# Substitutions in a minibinder against Deterin

The target is Deterin from Cyclorrhapha: MESPVVNEVAASLGGEKLEVFRKLNLLEQHRVESYKSWPFPETASCSISKMAEAGFYWTGTKRENDTATCFVCGKTLDGWEPEDDPWKEHVKHAPQCEFAKLSCPERNLTVSQFLEILGTVVKGSIEKTCKAFKSSFVRENEKRLDEFTRNQK

The starting design is a 72-residue minibinder: VDEDEEDRFLFRQIIRAIRIIEEGGVDEELADEFFDQLAALQAANRSGSPRREKREYKREMRRVIDRILRRQ

A model of the two together, with the target as the first chain:
Amino acid sequence: MESPVVNEVAASLGGEKLEVFRKLNLLEQHRVESYKSWPFPETASCSISKMAEAGFYWTGTKRENDTATCFVCGKTLDGWEPEDDPWKEHVKHAPQCEFAKLSCPERNLTVSQFLEILGTVVKGSIEKTCKAFKSSFVRENEKRLDEFTRNQK
Amino acid sequence: VDEDEEDRFLFRQIIRAIRIIEEGGVDEELADEFFDQLAALQAANRSGSPRREKREYKREMRRVIDRILRRQ
């Protein structure tokens, strides 16, 4: 069984399953499926299809239904207009995003390009998990100190 | 050029295989083999492995995909 440190260093798929692909919105179709209530028709420049193609999955609510987030860089945008071009908006608002820089739809990616993107997405997910683990470790140490303090009363 | 087009085709086949797995088109053992091979290819890509080694991983990926597609 591999240790958490080894898995972090690998920063790869590392025995990952289909659930990870869906959870991370890695495929264009997964992003399409995330849209529960999008206010623009398929005829709009910012239709669900065009949003998903440009890397955006839906993170809105019924009240704020035009909020979407990039699966690679995490940039969240709202206030969309029907004529907005999702790729142009992506590049404009997140010029450092690896996916925005490519501006290349999934169907035209090479395996190498996809694997680079995948590496970035997985690394970010691991980093977030490590932050949560560190916070948990600090909290446990605080509990032990508190127990020690109580016992000295 | 031809190598890039072959690589794009392989990626489209990877996507197709993932969709088949999502639809329950193969047993869990074949699905696990597919994702294990994809992880191996990703690791080789990240480490900057020699082109020959990367080709071998791509060849193995194609073999697993072919098995998945034949199940259809």

All structures and outcomes here are computed, and none has been tested by experiment.

Trial 1. I14->E + I21->L, both in binder helix 1, ranks far worse than the reference, the best design so far (here the starting design). I14 lies against target V111, and I21 only grazes target L18. The variant cannot be placed reliably on the target. A charge beside a valine is a plausible cause, but the two effects cannot be separated.

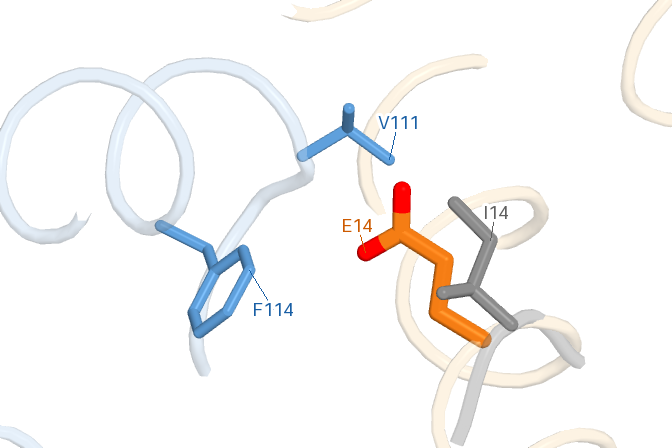
I14->E near target V111 and F114, with the variant laid onto the earlier pose, the old side chain gray, the new one orange and target residues blue. These views use one predicted model apiece and draw its polar contacts as dashes; the text counts only contacts that most of the models share.

Trial 2. I18->V in helix 1 ranks level with the reference. The shorter side chain keeps target L27 but no longer reaches target F21. Binder I15 also picks up L27, which may offset the loss.

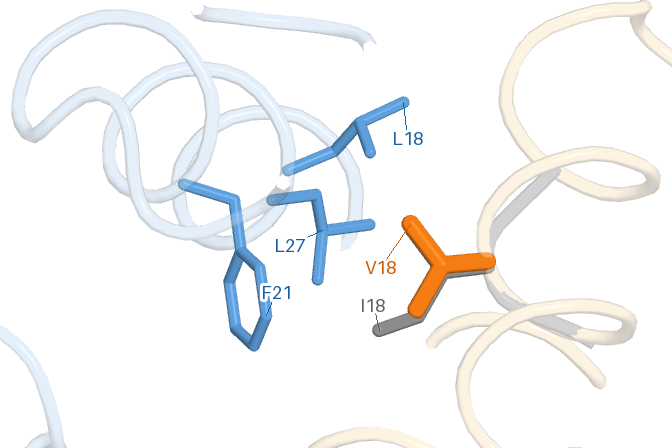
I18->V with target L18, F21 and L27.

Trial 3. With F35->Y in helix 2, computed binding goes down. The phenylalanine rests against target K17, L18 and F21, while the tyrosine trades L18 for L13. The added hydroxyl probably suits this largely nonpolar patch less well.

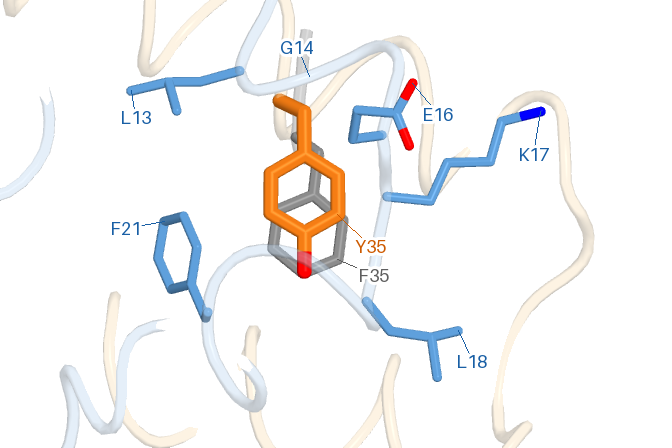
F35->Y with target L13, K17, L18 and F21.

Trial 4. E22->L in helix 1 makes predicted binding much weaker. The glutamate forms a salt bridge with target R22 and a hydrogen bond with target H30. Leucine touches both and bonds to R22 through its backbone, but cannot replace the charge pairing. The pose shifts, and binder D7 and R12 lose their hydrogen bonds to the target backbone.

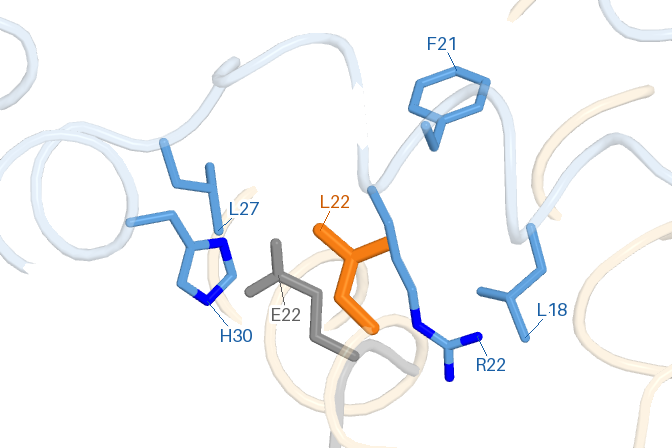
E22->L with target F21, R22 and H30, the old binder laid onto the new pose.

Trial 5. D7->H + I18->M, both in helix 1, is computed to be strongly unfavorable. D7 hydrogen-bonds to the backbone of target V111 and S112, whereas histidine keeps just a backbone-to-backbone bond with V111. M18 exchanges target L27 for target L18, and binder E22 loses its bond to target H30. Neither substitution can be blamed alone.

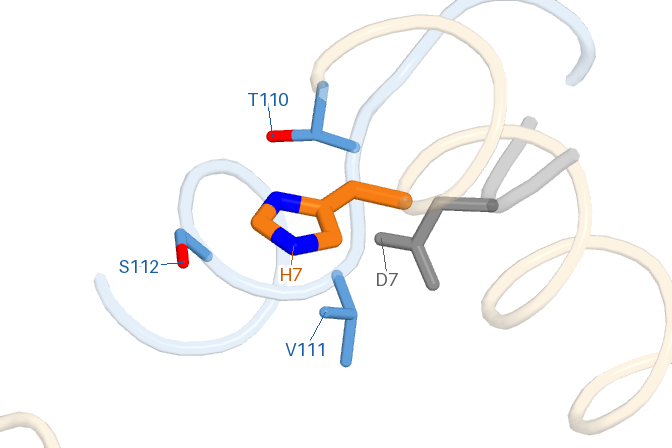
D7->H with target T110, V111 and S112.

Trial 6. D7->E leaves computed binding about unchanged. Glutamate still bonds to the backbone of target S112, adds a bond to its side chain, and meets target V111 backbone to backbone. Either acid seems able to cap this end of the target helix.

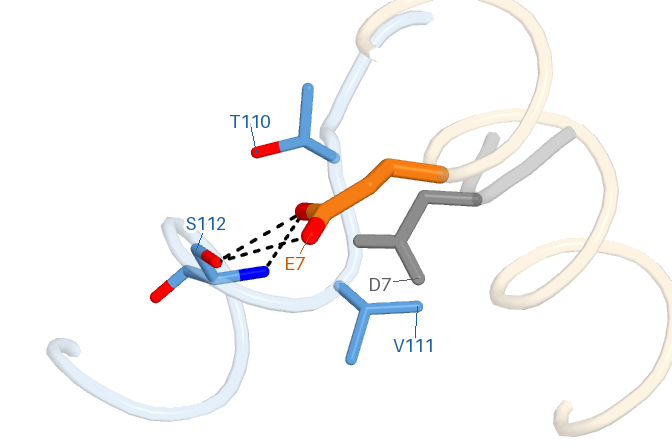
D7->E with target T110, V111 and S112.

Trial 7. L10->A in helix 1 ranks worse. Leucine sits against target V111, which alanine hardly reaches, so the likely cost is lost hydrophobic cover over that valine.

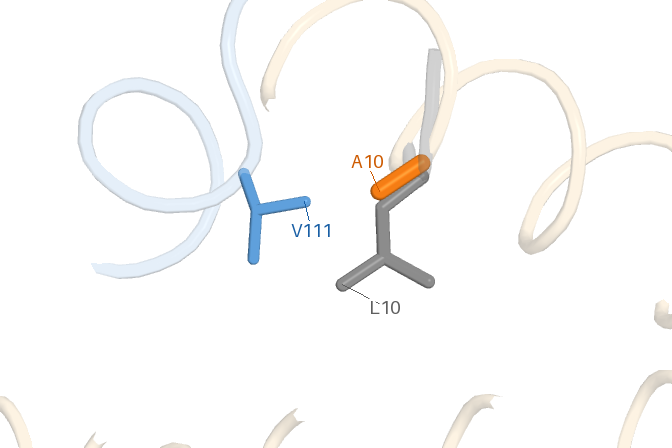
L10->A with target V111, the old binder laid onto the new pose.

Trial 8. For D4->H + E22->W in helix 1, computed binding goes sharply down. Position 4 loses only a faint contact with target T110. Tryptophan lies against target F21, R22 and H30, but the salt bridge and the H30 hydrogen bond are gone, and the pose moves. The resemblance to trial 4 points to the missing glutamate, though D4->H may contribute.

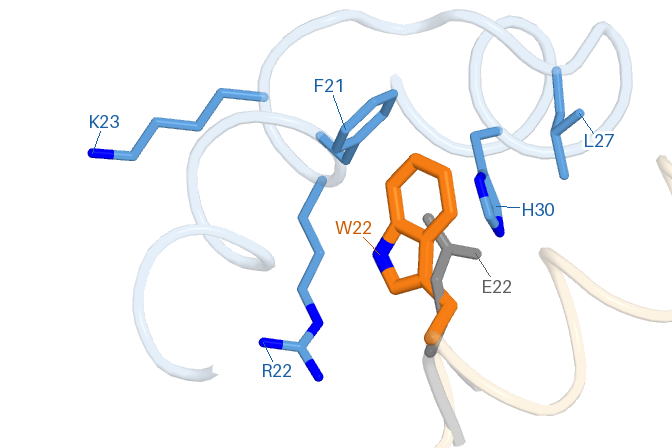
E22->W with target F21, R22 and H30, the old binder laid onto the new pose.

Trial 9. Predicted binding is far weaker with F11->Q in helix 1. The ring nestles among target E106, L109, T110, V111 and F114. Glutamine bonds to the E106 backbone but loses L109, and binder D7 loses its bonds to the target backbone. A polar amide appears to be a poor replacement for a ring in this mostly hydrophobic site.

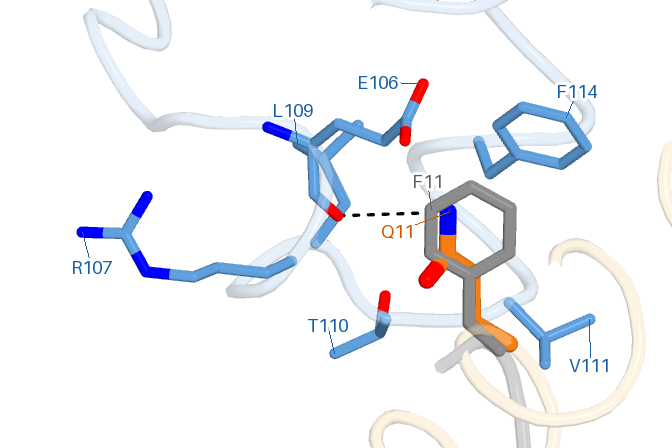
F11->Q with target E106, L109, V111 and F114.

Trial 10. I14->L ranks about the same as the reference. Leucine gives up the contact with target V111, and binder D7 trades its bond to the V111 backbone for one to the side chain of target S112. The I14 contact thus looks dispensable, so its loss alone is unlikely to explain trial 1.

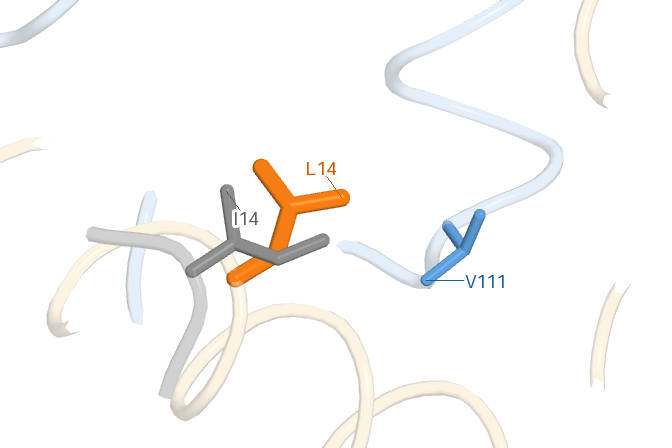
I14->L with target V111.

Trial 11. R8->K in helix 1 is computed to be neutral. Lysine lies along target N108 and T110 as arginine does, suggesting that either long, basic side chain serves beside this loop.

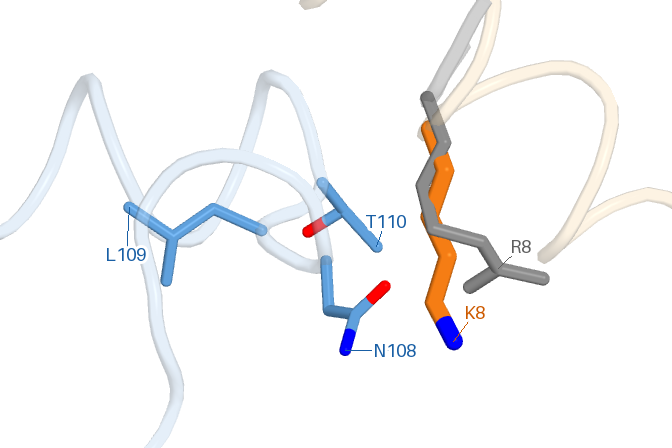
R8->K with target N108, L109 and T110.

Trial 12. With I21->M, computed binding goes up. Isoleucine only skims target L18, while the longer, flexible methionine settles against it, which probably accounts for some of the gain. Binder I15 also gains target L27, and binder N45 gains a hydrogen bond to target S112. This variant becomes the reference.

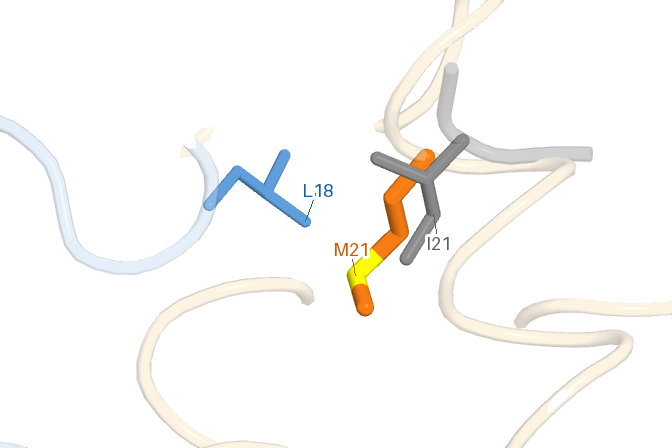
I21->M with target L18.

Trial 13. F35->L ranks worse than the new reference. Leucine makes no lasting contact with the target, giving up K17, L18 and F21. Together with trial 3, this suggests that the patch prefers the reach of a ring, without a polar tip.

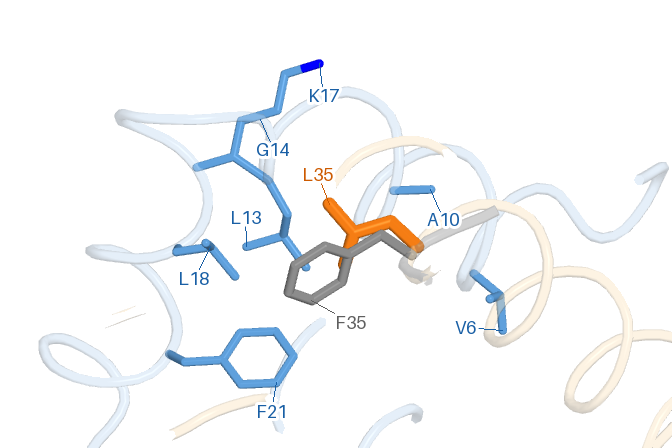
F35->L with target K17, L18 and F21.

Trial 14. A39->M + Q42->I in helix 2 is computed to be very unfavorable. Position 39 has no stable target contact before or after. I42 touches target L118 in place of the glutamine's partner, L115, and binder R19 loses target Q29. These modest changes do not explain so large a drop, and neither substitution is tested alone.

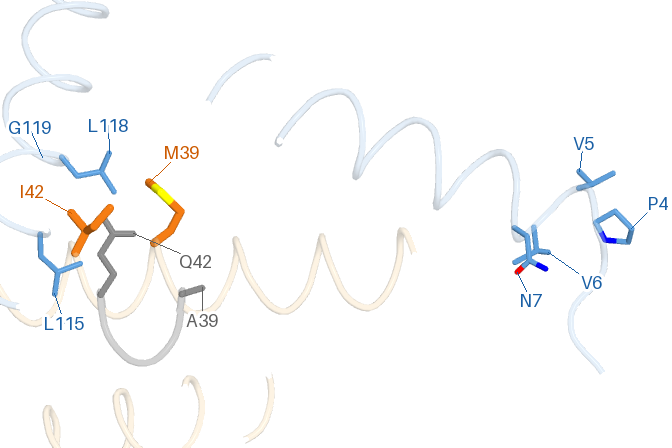
Q42->I + A39->M with target V5, V6, L115 and L118.

Trial 15. Q13->G in helix 1 makes little difference to predicted binding. Neither residue engages the target. Glycine tends to destabilize helices, but no cost shows in this ranking.

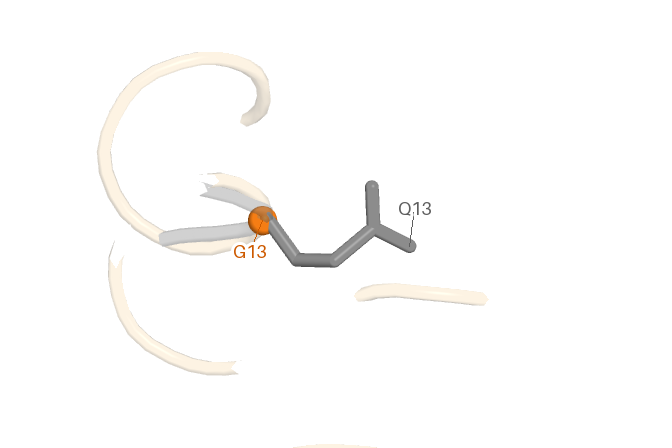
Q13->G, with no target residue close enough to draw.

Trial 16. I15->L + N45->F ranks even with the reference. In helix 1, L15 keeps the contacts with target L27 and E106. In helix 2, F45 lies against target S112 and L115 but lacks the asparagine's hydrogen bonds to S112 and E116. Those bonds may matter little, or opposing effects may cancel.

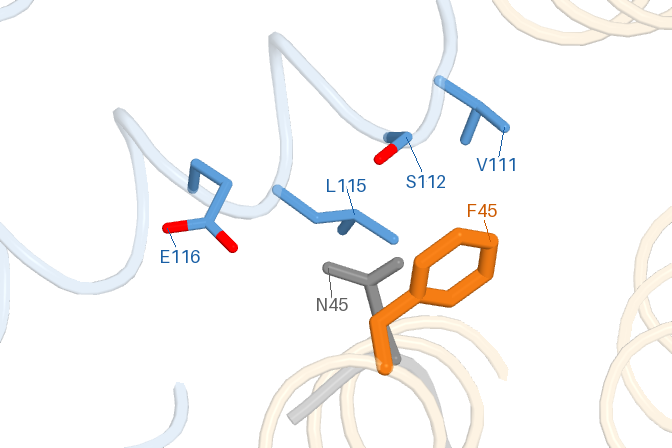
N45->F with target S112, L115 and E116.

Trial 17. Q42->F + N45->H makes predicted binding stronger. Where glutamine touches only target L115, phenylalanine spreads across L115, L118 and G119, where the lack of a side chain plausibly leaves room for a ring. H45 stays against target S112 and L115 and keeps the hydrogen bond to E116, though not the one to S112. The wider nonpolar contact is a likely contributor, but the gain belongs to the pair. Both substitutions enter the reference.

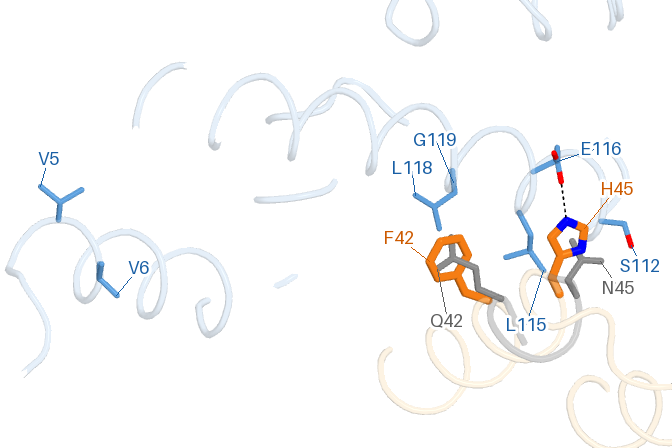
Q42->F + N45->H with target S112, L115, E116, L118 and G119.

Trial 18. E28->Q in helix 2 leaves the ranking essentially unchanged. Neither side chain holds a contact with the target, so the charge here seems unimportant to the interface. The reference stays as it is.

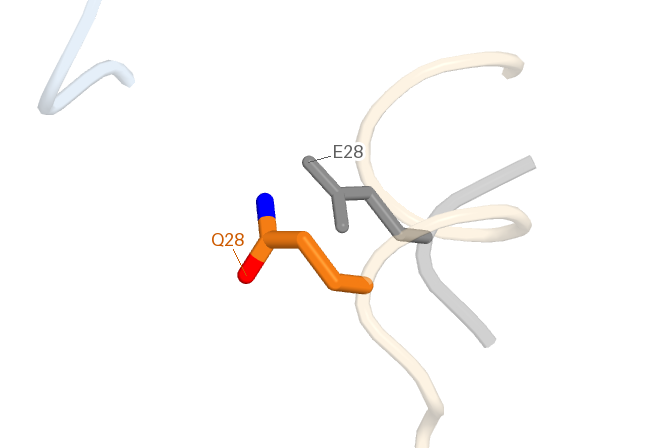
E28->Q, with no target residue near enough to draw.

The best design is the one from trial 17, carrying I21->M + Q42->F + N45->H. It ranks far better than the starting design, and its interface is predicted with confidence.

Its sequence is: VDEDEEDRFLFRQIIRAIRIMEEGGVDEELADEFFDQLAALFAAHRSGSPRREKREYKREMRRVIDRILRRQ

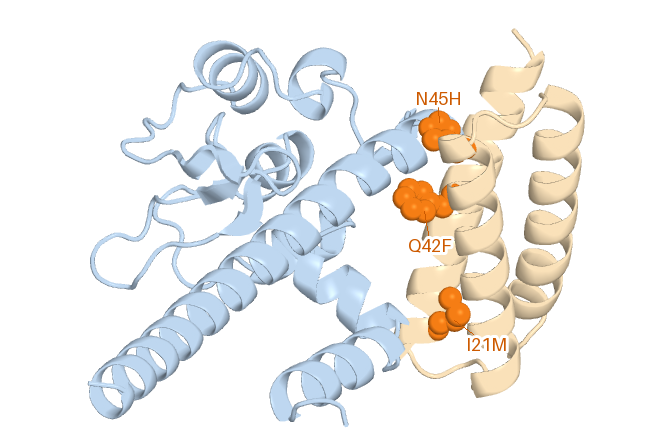
The final complex, with the target pale blue, the binder pale orange and side chains that differ from the start as orange spheres.

The predictions favor a binder that covers Deterin's nonpolar patches and anchors itself with acids. Around target L109, V111 and F114, they favor phenylalanine at binder position 11 and leucine at 10, with aspartate or glutamate at 7 bonding to the nearby target backbone. Around target L18 and F21, they favor phenylalanine at binder position 35 and methionine at 21, with glutamate at 22 pairing with target R22 and H30. Along target L115 to G119, binder F42 and H45 are favored together.

Conservative substitutions at binder positions 8, 14 and 18 are tolerated, as are those tried at 13 and 28, away from the target. The predictions argue against removing the acid at 22, making 11 polar, shrinking 10, and placing either tyrosine or leucine at 35.